# Mutating a minibinder against a Chloroflexota cupin

The target is a cupin type-2 domain-containing protein from Chloroflexota.

Target sequence: MPTMQYVRREQSARARSESDIFIGQVSSQMLNANPQYRVSEVAFSAGGRTKWHTHTFHQVLVITEGRGVVATEDEERHVTPGDVLYIEPGTRHWHGAEPDAAMTHLSLNGEGETSW

Starting binder sequence: QKTKMSAEELLKVIESLAEKFDENGNSDIAKELREAAKKAGGSSKELQATLLQAYAKYPNEFQKAAKEADKNTKEKLALILASMV

Predicted complex (target, then binder):
Amino acid sequence: MPTMQYVRREQSARARSESDIFIGQVSSQMLNANPQYRVSEVAFSAGGRTKWHTHTFHQVLVITEGRGVVATEDEERHVTPGDVLYIEPGTRHWHGAEPDAAMTHLSLNGEGETSW
Amino acid sequence: QKTKMSAEELLKVIESLAEKFDENGNSDIAKELREAAKKAGGSSKELQATLLQAYAKYPNEFQKAAKEADKNTKEKLALILASMV
């Protein structure tokens, strides 16, 4: 009977992301996945960020290192470790590192699709 | 651009990666991936989870297989992995 799965966040397990949703240097690690949700870590080098995008799923971002920005069409929020952000399905947003600092966050994503 | 992908497309990506796992001496991973894909049936939701579970469990082996994959598989993987953000 399965009860627990364990993965440690590690810089050496991160892979550079090749998707054109990214601007600048972005790397990530898949931490856990099942049919209902995904948990990943995303690391942005200074100035690295996503393009504007939407998800069909609920998303929680947990800022763990550095300094960054999470922005919607109505707000640009500067974020630091300990900040937790909920992004409603369908919300156009982008996120990434500050121009002069790297940033790392966890992404807790539901199942669904991303568009950009 | 959108990350939506049919079960048929996901199965092709999974098999392409399983072949690379075999070529790289990771036949145990290839077997695990193929068996999980079979249990997922035609469910794109479960197939995507199967793929991402393999990535979480075997990050280095997955990354090597993905790097060696053909252009079409690489493009589809990039779409799947973009949803991690």

All structures and outcomes here are computed rather than measured, with the effect of each change inferred from a prediction of the complex.

## Round 1: E46D, L52M, A56I and S83V

Should these mutations be made, predicted recognition of the target deteriorates sharply. On binder helix 3, the shorter D46 lets go of target P35, M52 shifts from target R38 toward A33–P35, and I56 trades target L31 for V7 and N32. Binder position 83 loses its backbone hydrogen bond to target N109, and binder Q48 its bond to target R38. No single mutation can take the blame, and the starting design remains the current lead.

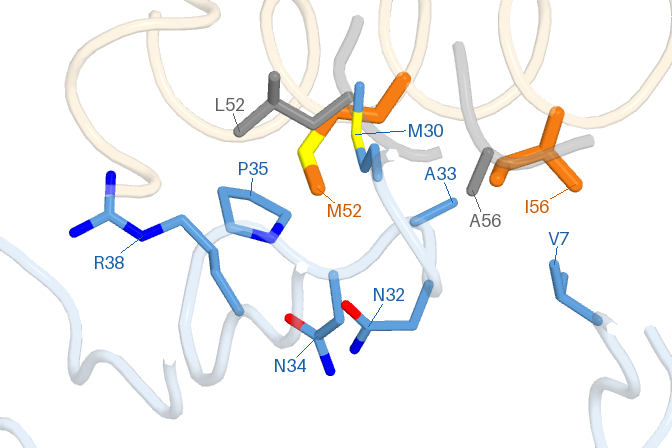
L52M and A56I near target M30, A33, P35 and R38, with old side chains gray, new ones orange and target residues blue. Here and below, any dashes link polar atoms that lie close in one sampled model; the text follows the consensus of the predictions, so the two can differ.

## Round 2: Q48K and N60H

This pair is predicted to be beneficial for binding, relative to the current lead. Binder Q48 hydrogen-bonds to target R38, whereas K48 forms salt bridges with target E111 and E113 and bonds to the G112 backbone. That acidic loop presumably outweighs repulsion from the nearby arginine. Binder H60 also settles against target S12 and A13, where asparagine only grazes S12. Both mutations are carried forward.

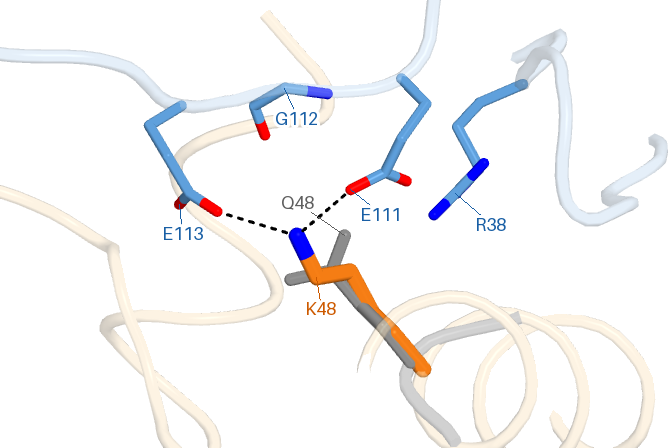
Q48K beside target R38, E111, G112 and E113.

## Round 3: Q1F, L52W, Q63F and M84L

This variant shows much poorer predicted binding. Binder F1 and L84 keep their predecessors' contacts, but F63 cannot make glutamine's hydrogen bond to the target A13 backbone. The bulky binder W52 adds contact with target A33, while one turn away binder K48 loses its salt bridge to target E111. The lost polar contacts may matter more than the added hydrophobic surface.

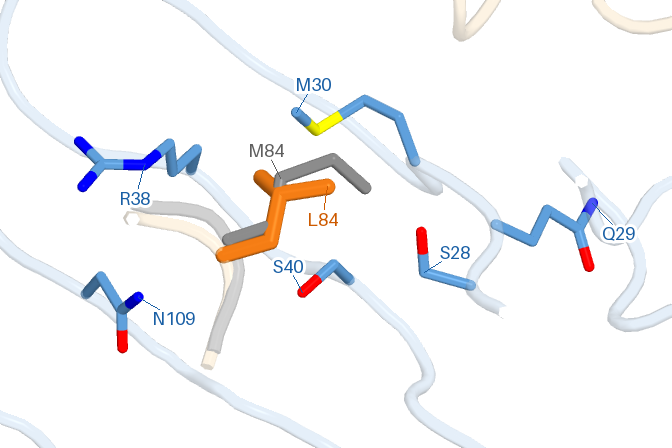
M84L near target M30, S40 and N109.

## Round 4: T3I, A49L, H60F and M84R

Benchmarked against the current lead, this variant ranks far lower for predicted binding. The binder cannot be placed reliably on the target, so there are no new contacts to explain the result. The mutations hit separate footholds at once: binder T3 on target E113, T114 and W116, A49 on target N34 and P35, H60 on target S12 and A13, and M84 on target M30 and S40.

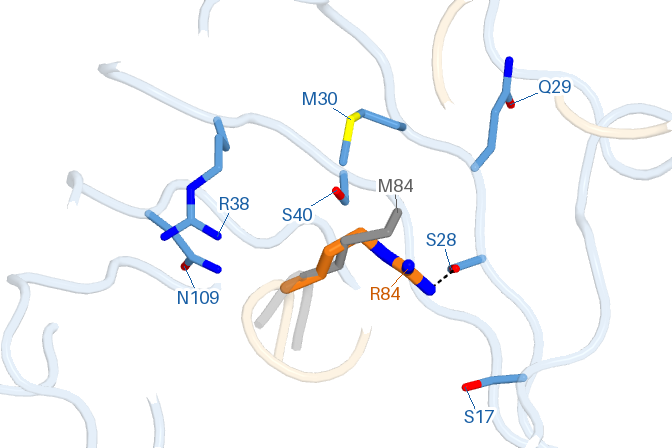
M84R with target M30, R38, S40 and N109.

## Round 5: K45R and Y55W

This variant is predicted to bind about as well as the current lead, and is set aside. Binder R45 lies against target P35 and E111 as lysine does, and W55 covers target M30 as tyrosine does. Both swaps conserve the side chain's character, which probably explains the indifference.

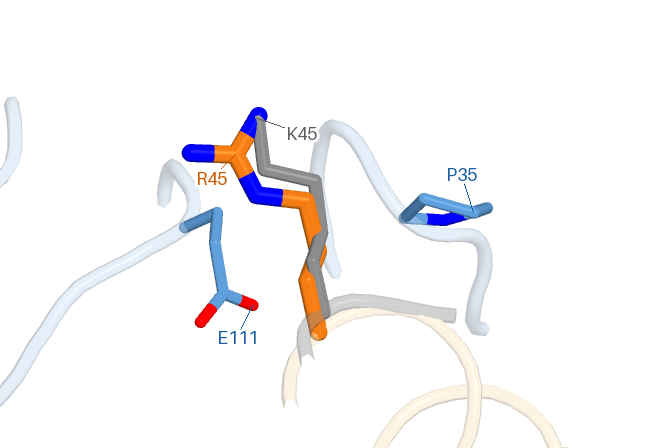
K45R beside target P35 and E111.

## Round 6: L17I, F21Y, A56I and H60K

With these mutations, recognition of the target is expected to deteriorate. Binder positions 17 and 21, on helix 1, make no steady target contact before or after, so any effect is likely indirect. Binder I56 extends to target N32 and A33, but K60 gives up histidine's seat on target S12 and A13, and binder P59 also leaves A13. A loosened helix 4 is one plausible cause.

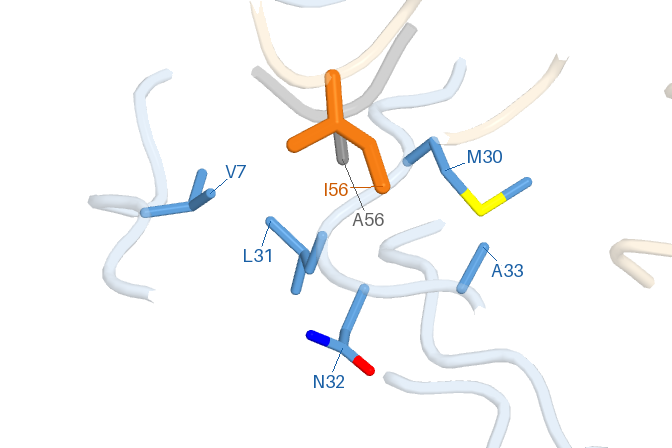
A56I near target V7 and M30–A33.

## Round 7: Q1N and Y55W

This pair is likely neutral for predicted binding, and the current lead stands. Binder Q1 pairs backbone to backbone with target W116 and rests against it, whereas N1 only brushes the target's tail. Binder W55 again covers target M30. The terminal pairing therefore looks dispensable.

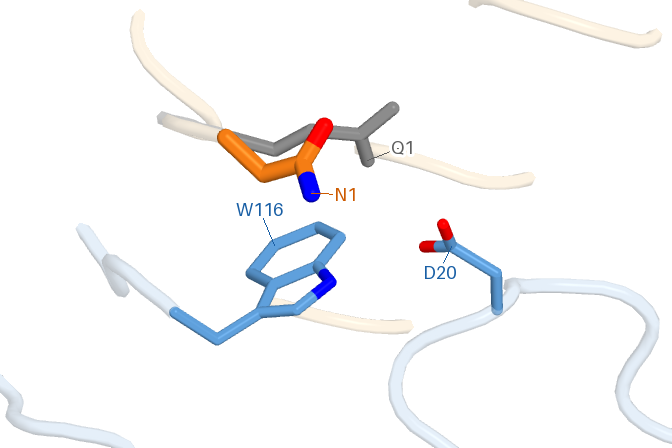
Q1N with target D20 and W116.

## Round 8: Q1M and Q63R

This variant shows poorer modelled binding. Binder M1 preserves the contacts with target W116. Binder R63 stays against target A15, but bonds to the backbone of S12 and R14 instead of A13. Since the visible change is at position 63, I suspect the long, charged arginine fits this stretch less well than an amide.

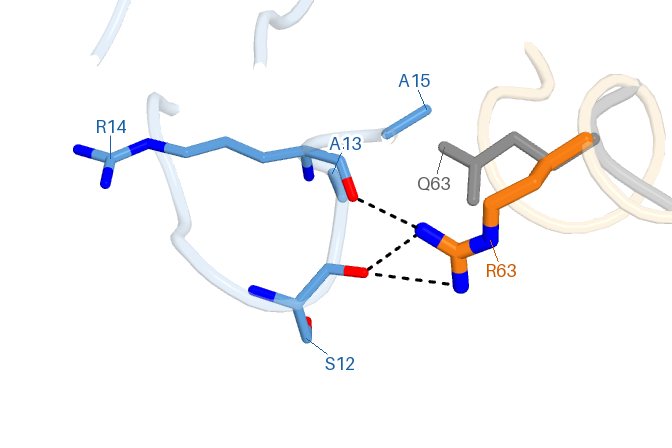
Q63R alongside target S12, A13, R14 and A15.

## Round 9: K45F and K48R

Set against the current lead, this variant ranks lower for computed binding. Binder F45 keeps target E111 but loses P35. Binder R48 retains the salt bridge to target E113 and remains near R38, yet drops the E111 bridge and the G112 backbone bond. Positive charge alone seems insufficient: lysine's compact ammonium group may fit this loop better than a flat guanidinium.

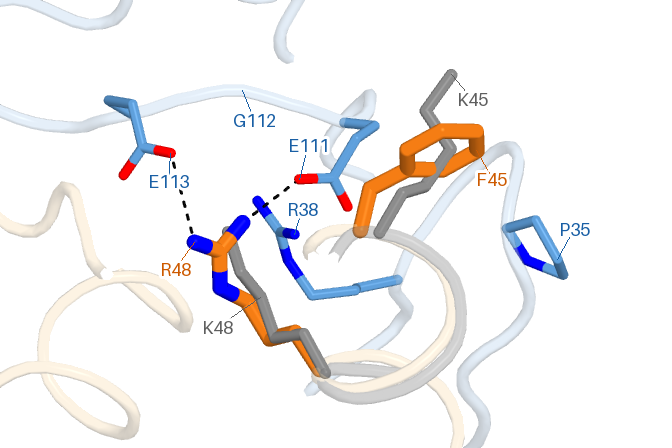
K48R and K45F near target P35, R38 and E111–E113.

## Round 10: Q1R and K45R

This variant is essentially no different from the current lead in predicted binding, and is not kept. Binder R1 adds a salt bridge to target D20, and R45 a hydrogen bond to the target P35 backbone. Such bonds may barely repay the cost of desolvating and ordering flexible side chains.

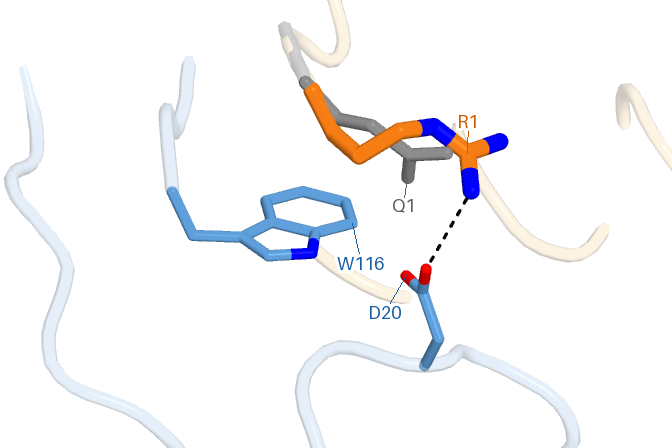
Q1R beside target D20 and W116.

## Round 11: L52G and Q63N

Make these mutations, and predicted recognition improves. Binder L52 leans on target M30 and R38, while G52 hardly reaches M30 and A33. Binder N63 keeps the target A13 backbone bond but leaves A15. Elsewhere, binder H60 gains a hydrogen bond to target E10, A78 meets target E18 and S19, and K48 is no longer close to target R38.

Glycine usually costs helix stability, but smaller side chains here may let the binder seat more comfortably. Their contributions cannot be separated, and both join the current lead.

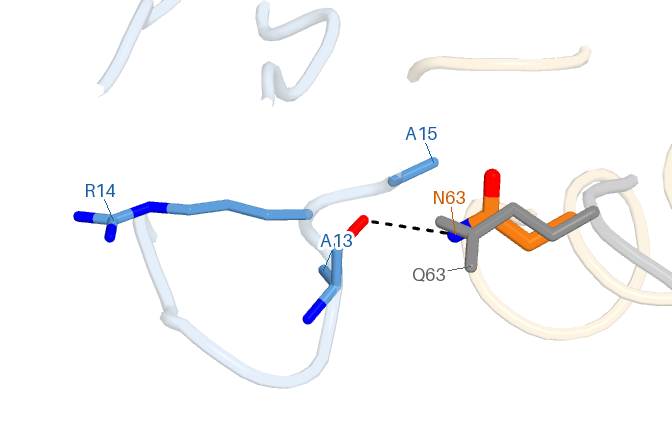
Q63N beside target A13, R14 and A15.

## Round 12: K2Q and E46Q

Relative to the current lead, this pair is predicted to be neutral, and neither is retained. Binder Q2 rests on target S115, which lysine only skims, and Q46 touches target P35 as glutamate does. That contact apparently needs no negative charge.

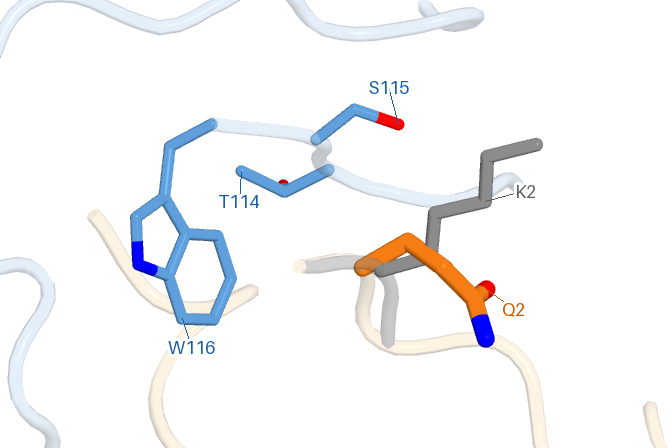
K2Q beside target T114, S115 and W116.

## Round 13: K4A and K45E

This variant shows poorer predicted binding. Binder A4 keeps its contacts with target E113. Binder E45 gains a salt bridge to target R38, but brings negative charge close to E111 and E113, and binder K48 loses its bridge to target E111. Both mutations remove positive charge beside an acidic loop, a likely reason for the decline.

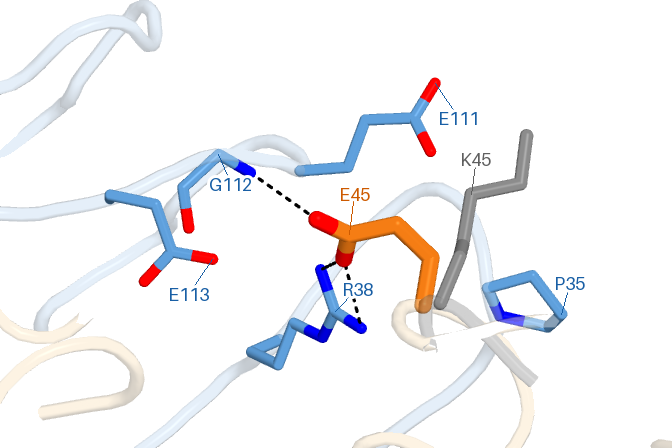
K45E near target P35, R38 and E111–E113.

## Round 14: A49V, L79V, L81I and M84R

Compared with the current lead, this variant ranks far lower for modelled binding. Binder V49 adds target A33, V79 loses target W116, and I81 makes only glancing contact. Binder R84 finds hydrogen bonds to target N32, V39 and S40, but puts a positive charge against R38. Helix 3 also loses contacts through binder E46, K48 and A56, suggesting that the new side chains disturb its seating.

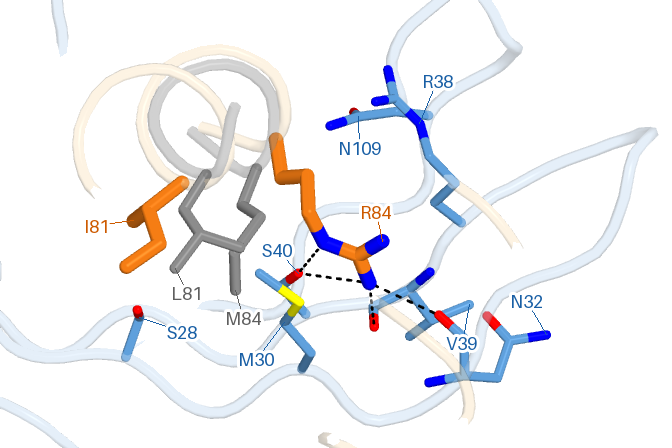
M84R and L81I near target M30, N32, R38, V39 and S40.

## Round 15: K2R, K45R, A56F and H60N

This variant is predicted to be a much weaker binder than the current lead. Binder R2 stays peripheral, and R45 forms a salt bridge with target E111 as K48 loses its own. Binder F56 spreads onto target V7, N32 and A33, while N60 abandons target E10, S12 and A13. As in round 6, bulk at binder position 56 coincides with lost contact at 60, and either could be responsible.

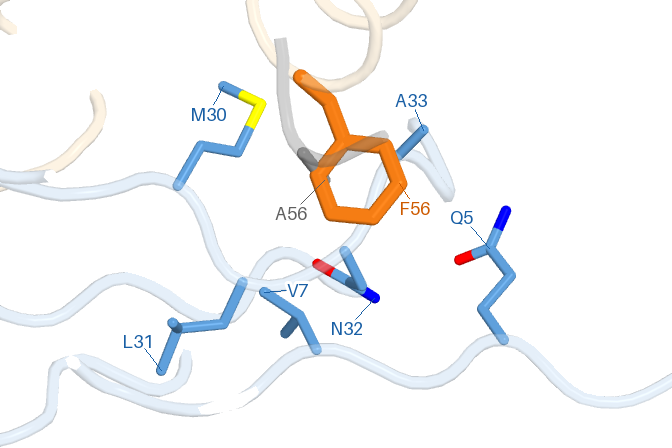
A56F near target Q5, V7 and M30–A33.

## Round 16: Q1N, T50A, Y55W and L81E

Should these mutations be made, recognition is predicted to improve. Binder L81 scarcely reaches target M30, whereas E81 hydrogen-bonds to target S17 and S28, whose hydroxyls suit a carboxylate. Binder N1 releases target W116, W55 stays on target M30, and position 50 has no steady contact either way. Binder A82 gains a backbone bond to target T114, while H60 loses its bond to target E10.

Because Q1N with Y55W is neutral in round 7, L81E is the likeliest contributor, though it is never isolated. All four are carried forward.

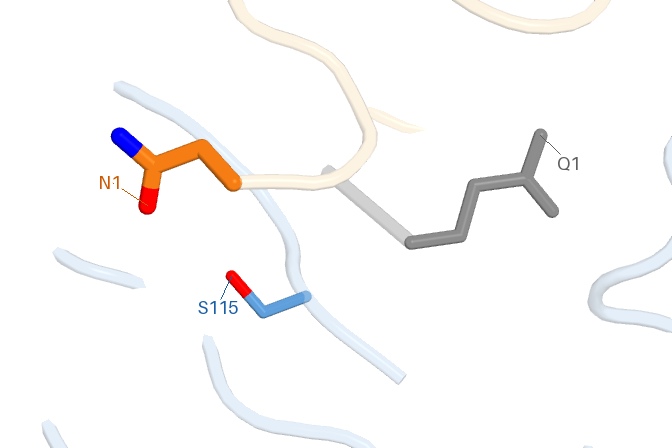
Q1N near target S115, with the old binder laid onto the new pose.

## Round 17: K2Q, K45L, A49L and V85Y

This set is predicted to be detrimental to binding, relative to the current lead. Binder Q2 meets target S115, L49 adds target A33, and Y85 exchanges target S40 and N109 for F22, S28 and Q59. Meanwhile, binder L45 and E46 both lose target P35. Extra bulk at binder position 49, lost charge at 45 or the rearranged C-terminus could each contribute.

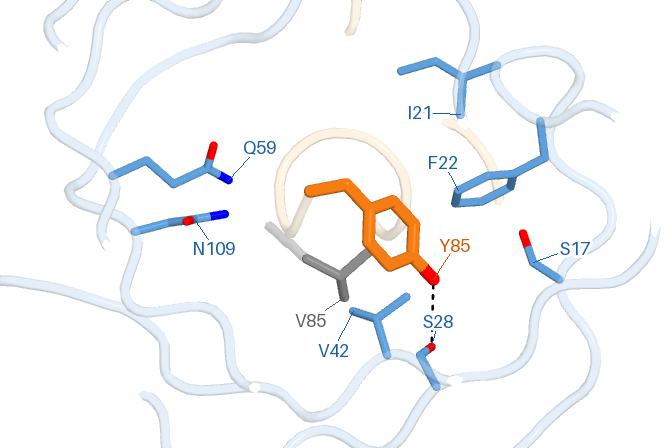
V85Y among target F22, S28, V42, Q59 and N109.

## Round 18: H60Y and A78F

This variant shows about unchanged predicted binding, so the current lead stays. Binder Y60 keeps histidine's place on target S12 and A13 and adds hydrogen bonds to E10 and S12. Binder F78 reaches target E18 as well as S19, while binder E81 sits less snugly on target S17. The extra contacts bring no evident gain.

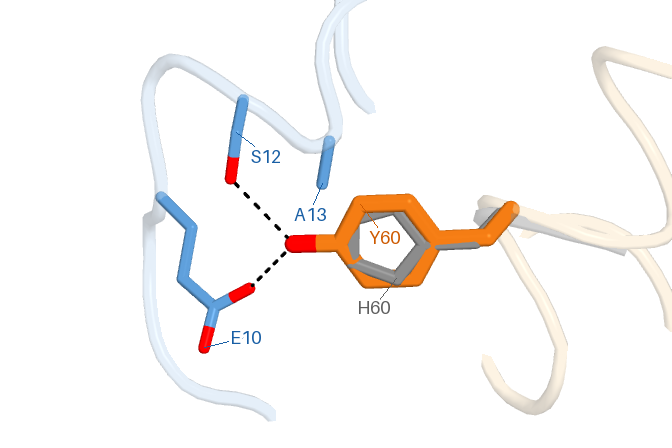
H60Y beside target E10, S12 and A13.

## The final design and what the target wants

The best design comes from round 16. It carries Q1N, Q48K, T50A, L52G, Y55W, N60H, Q63N and L81E, has a confidently modelled interface, and is predicted to bind far better than the start.

Final binder sequence: NKTKMSAEELLKVIESLAEKFDENGNSDIAKELREAAKKAGGSSKELKAALGQAWAKYPHEFNKAAKEADKNTKEKLALIEASMV

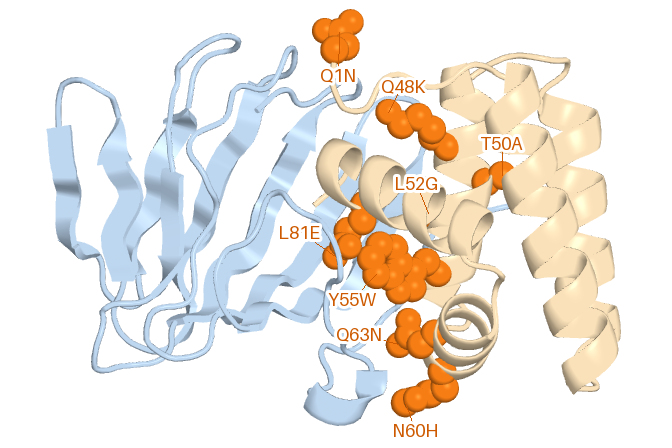
The final complex, with the target pale blue, the binder pale orange and side chains that differ from the start as orange spheres.

On binder helix 3, the predictions favor lysine at 48 facing target E111 and E113, with lysine or arginine at 45. They favor small residues at binder positions 49, 52 and 56, along target M30–P35, and either tyrosine or tryptophan at 55. On helix 4, they favor histidine or tyrosine at 60 against target S12 and A13, and an amide at 63 for the target A13 backbone.

Toward the binder's C-terminus, the favored combination is E81 bonding to target S17 and S28, M84 against target M30, and V85 against target S40 and V42. At the other end, binder T3 and K4 hold target E113 and T114, while positions 1 and 2 tolerate change.

The predictions disfavor designs with bulk at binder position 49, 52 or 56, an acid at 45, or arginine at 48, 63 or 84, even when these add contacts. Because the mutations always come in groups, each positional preference remains an inference.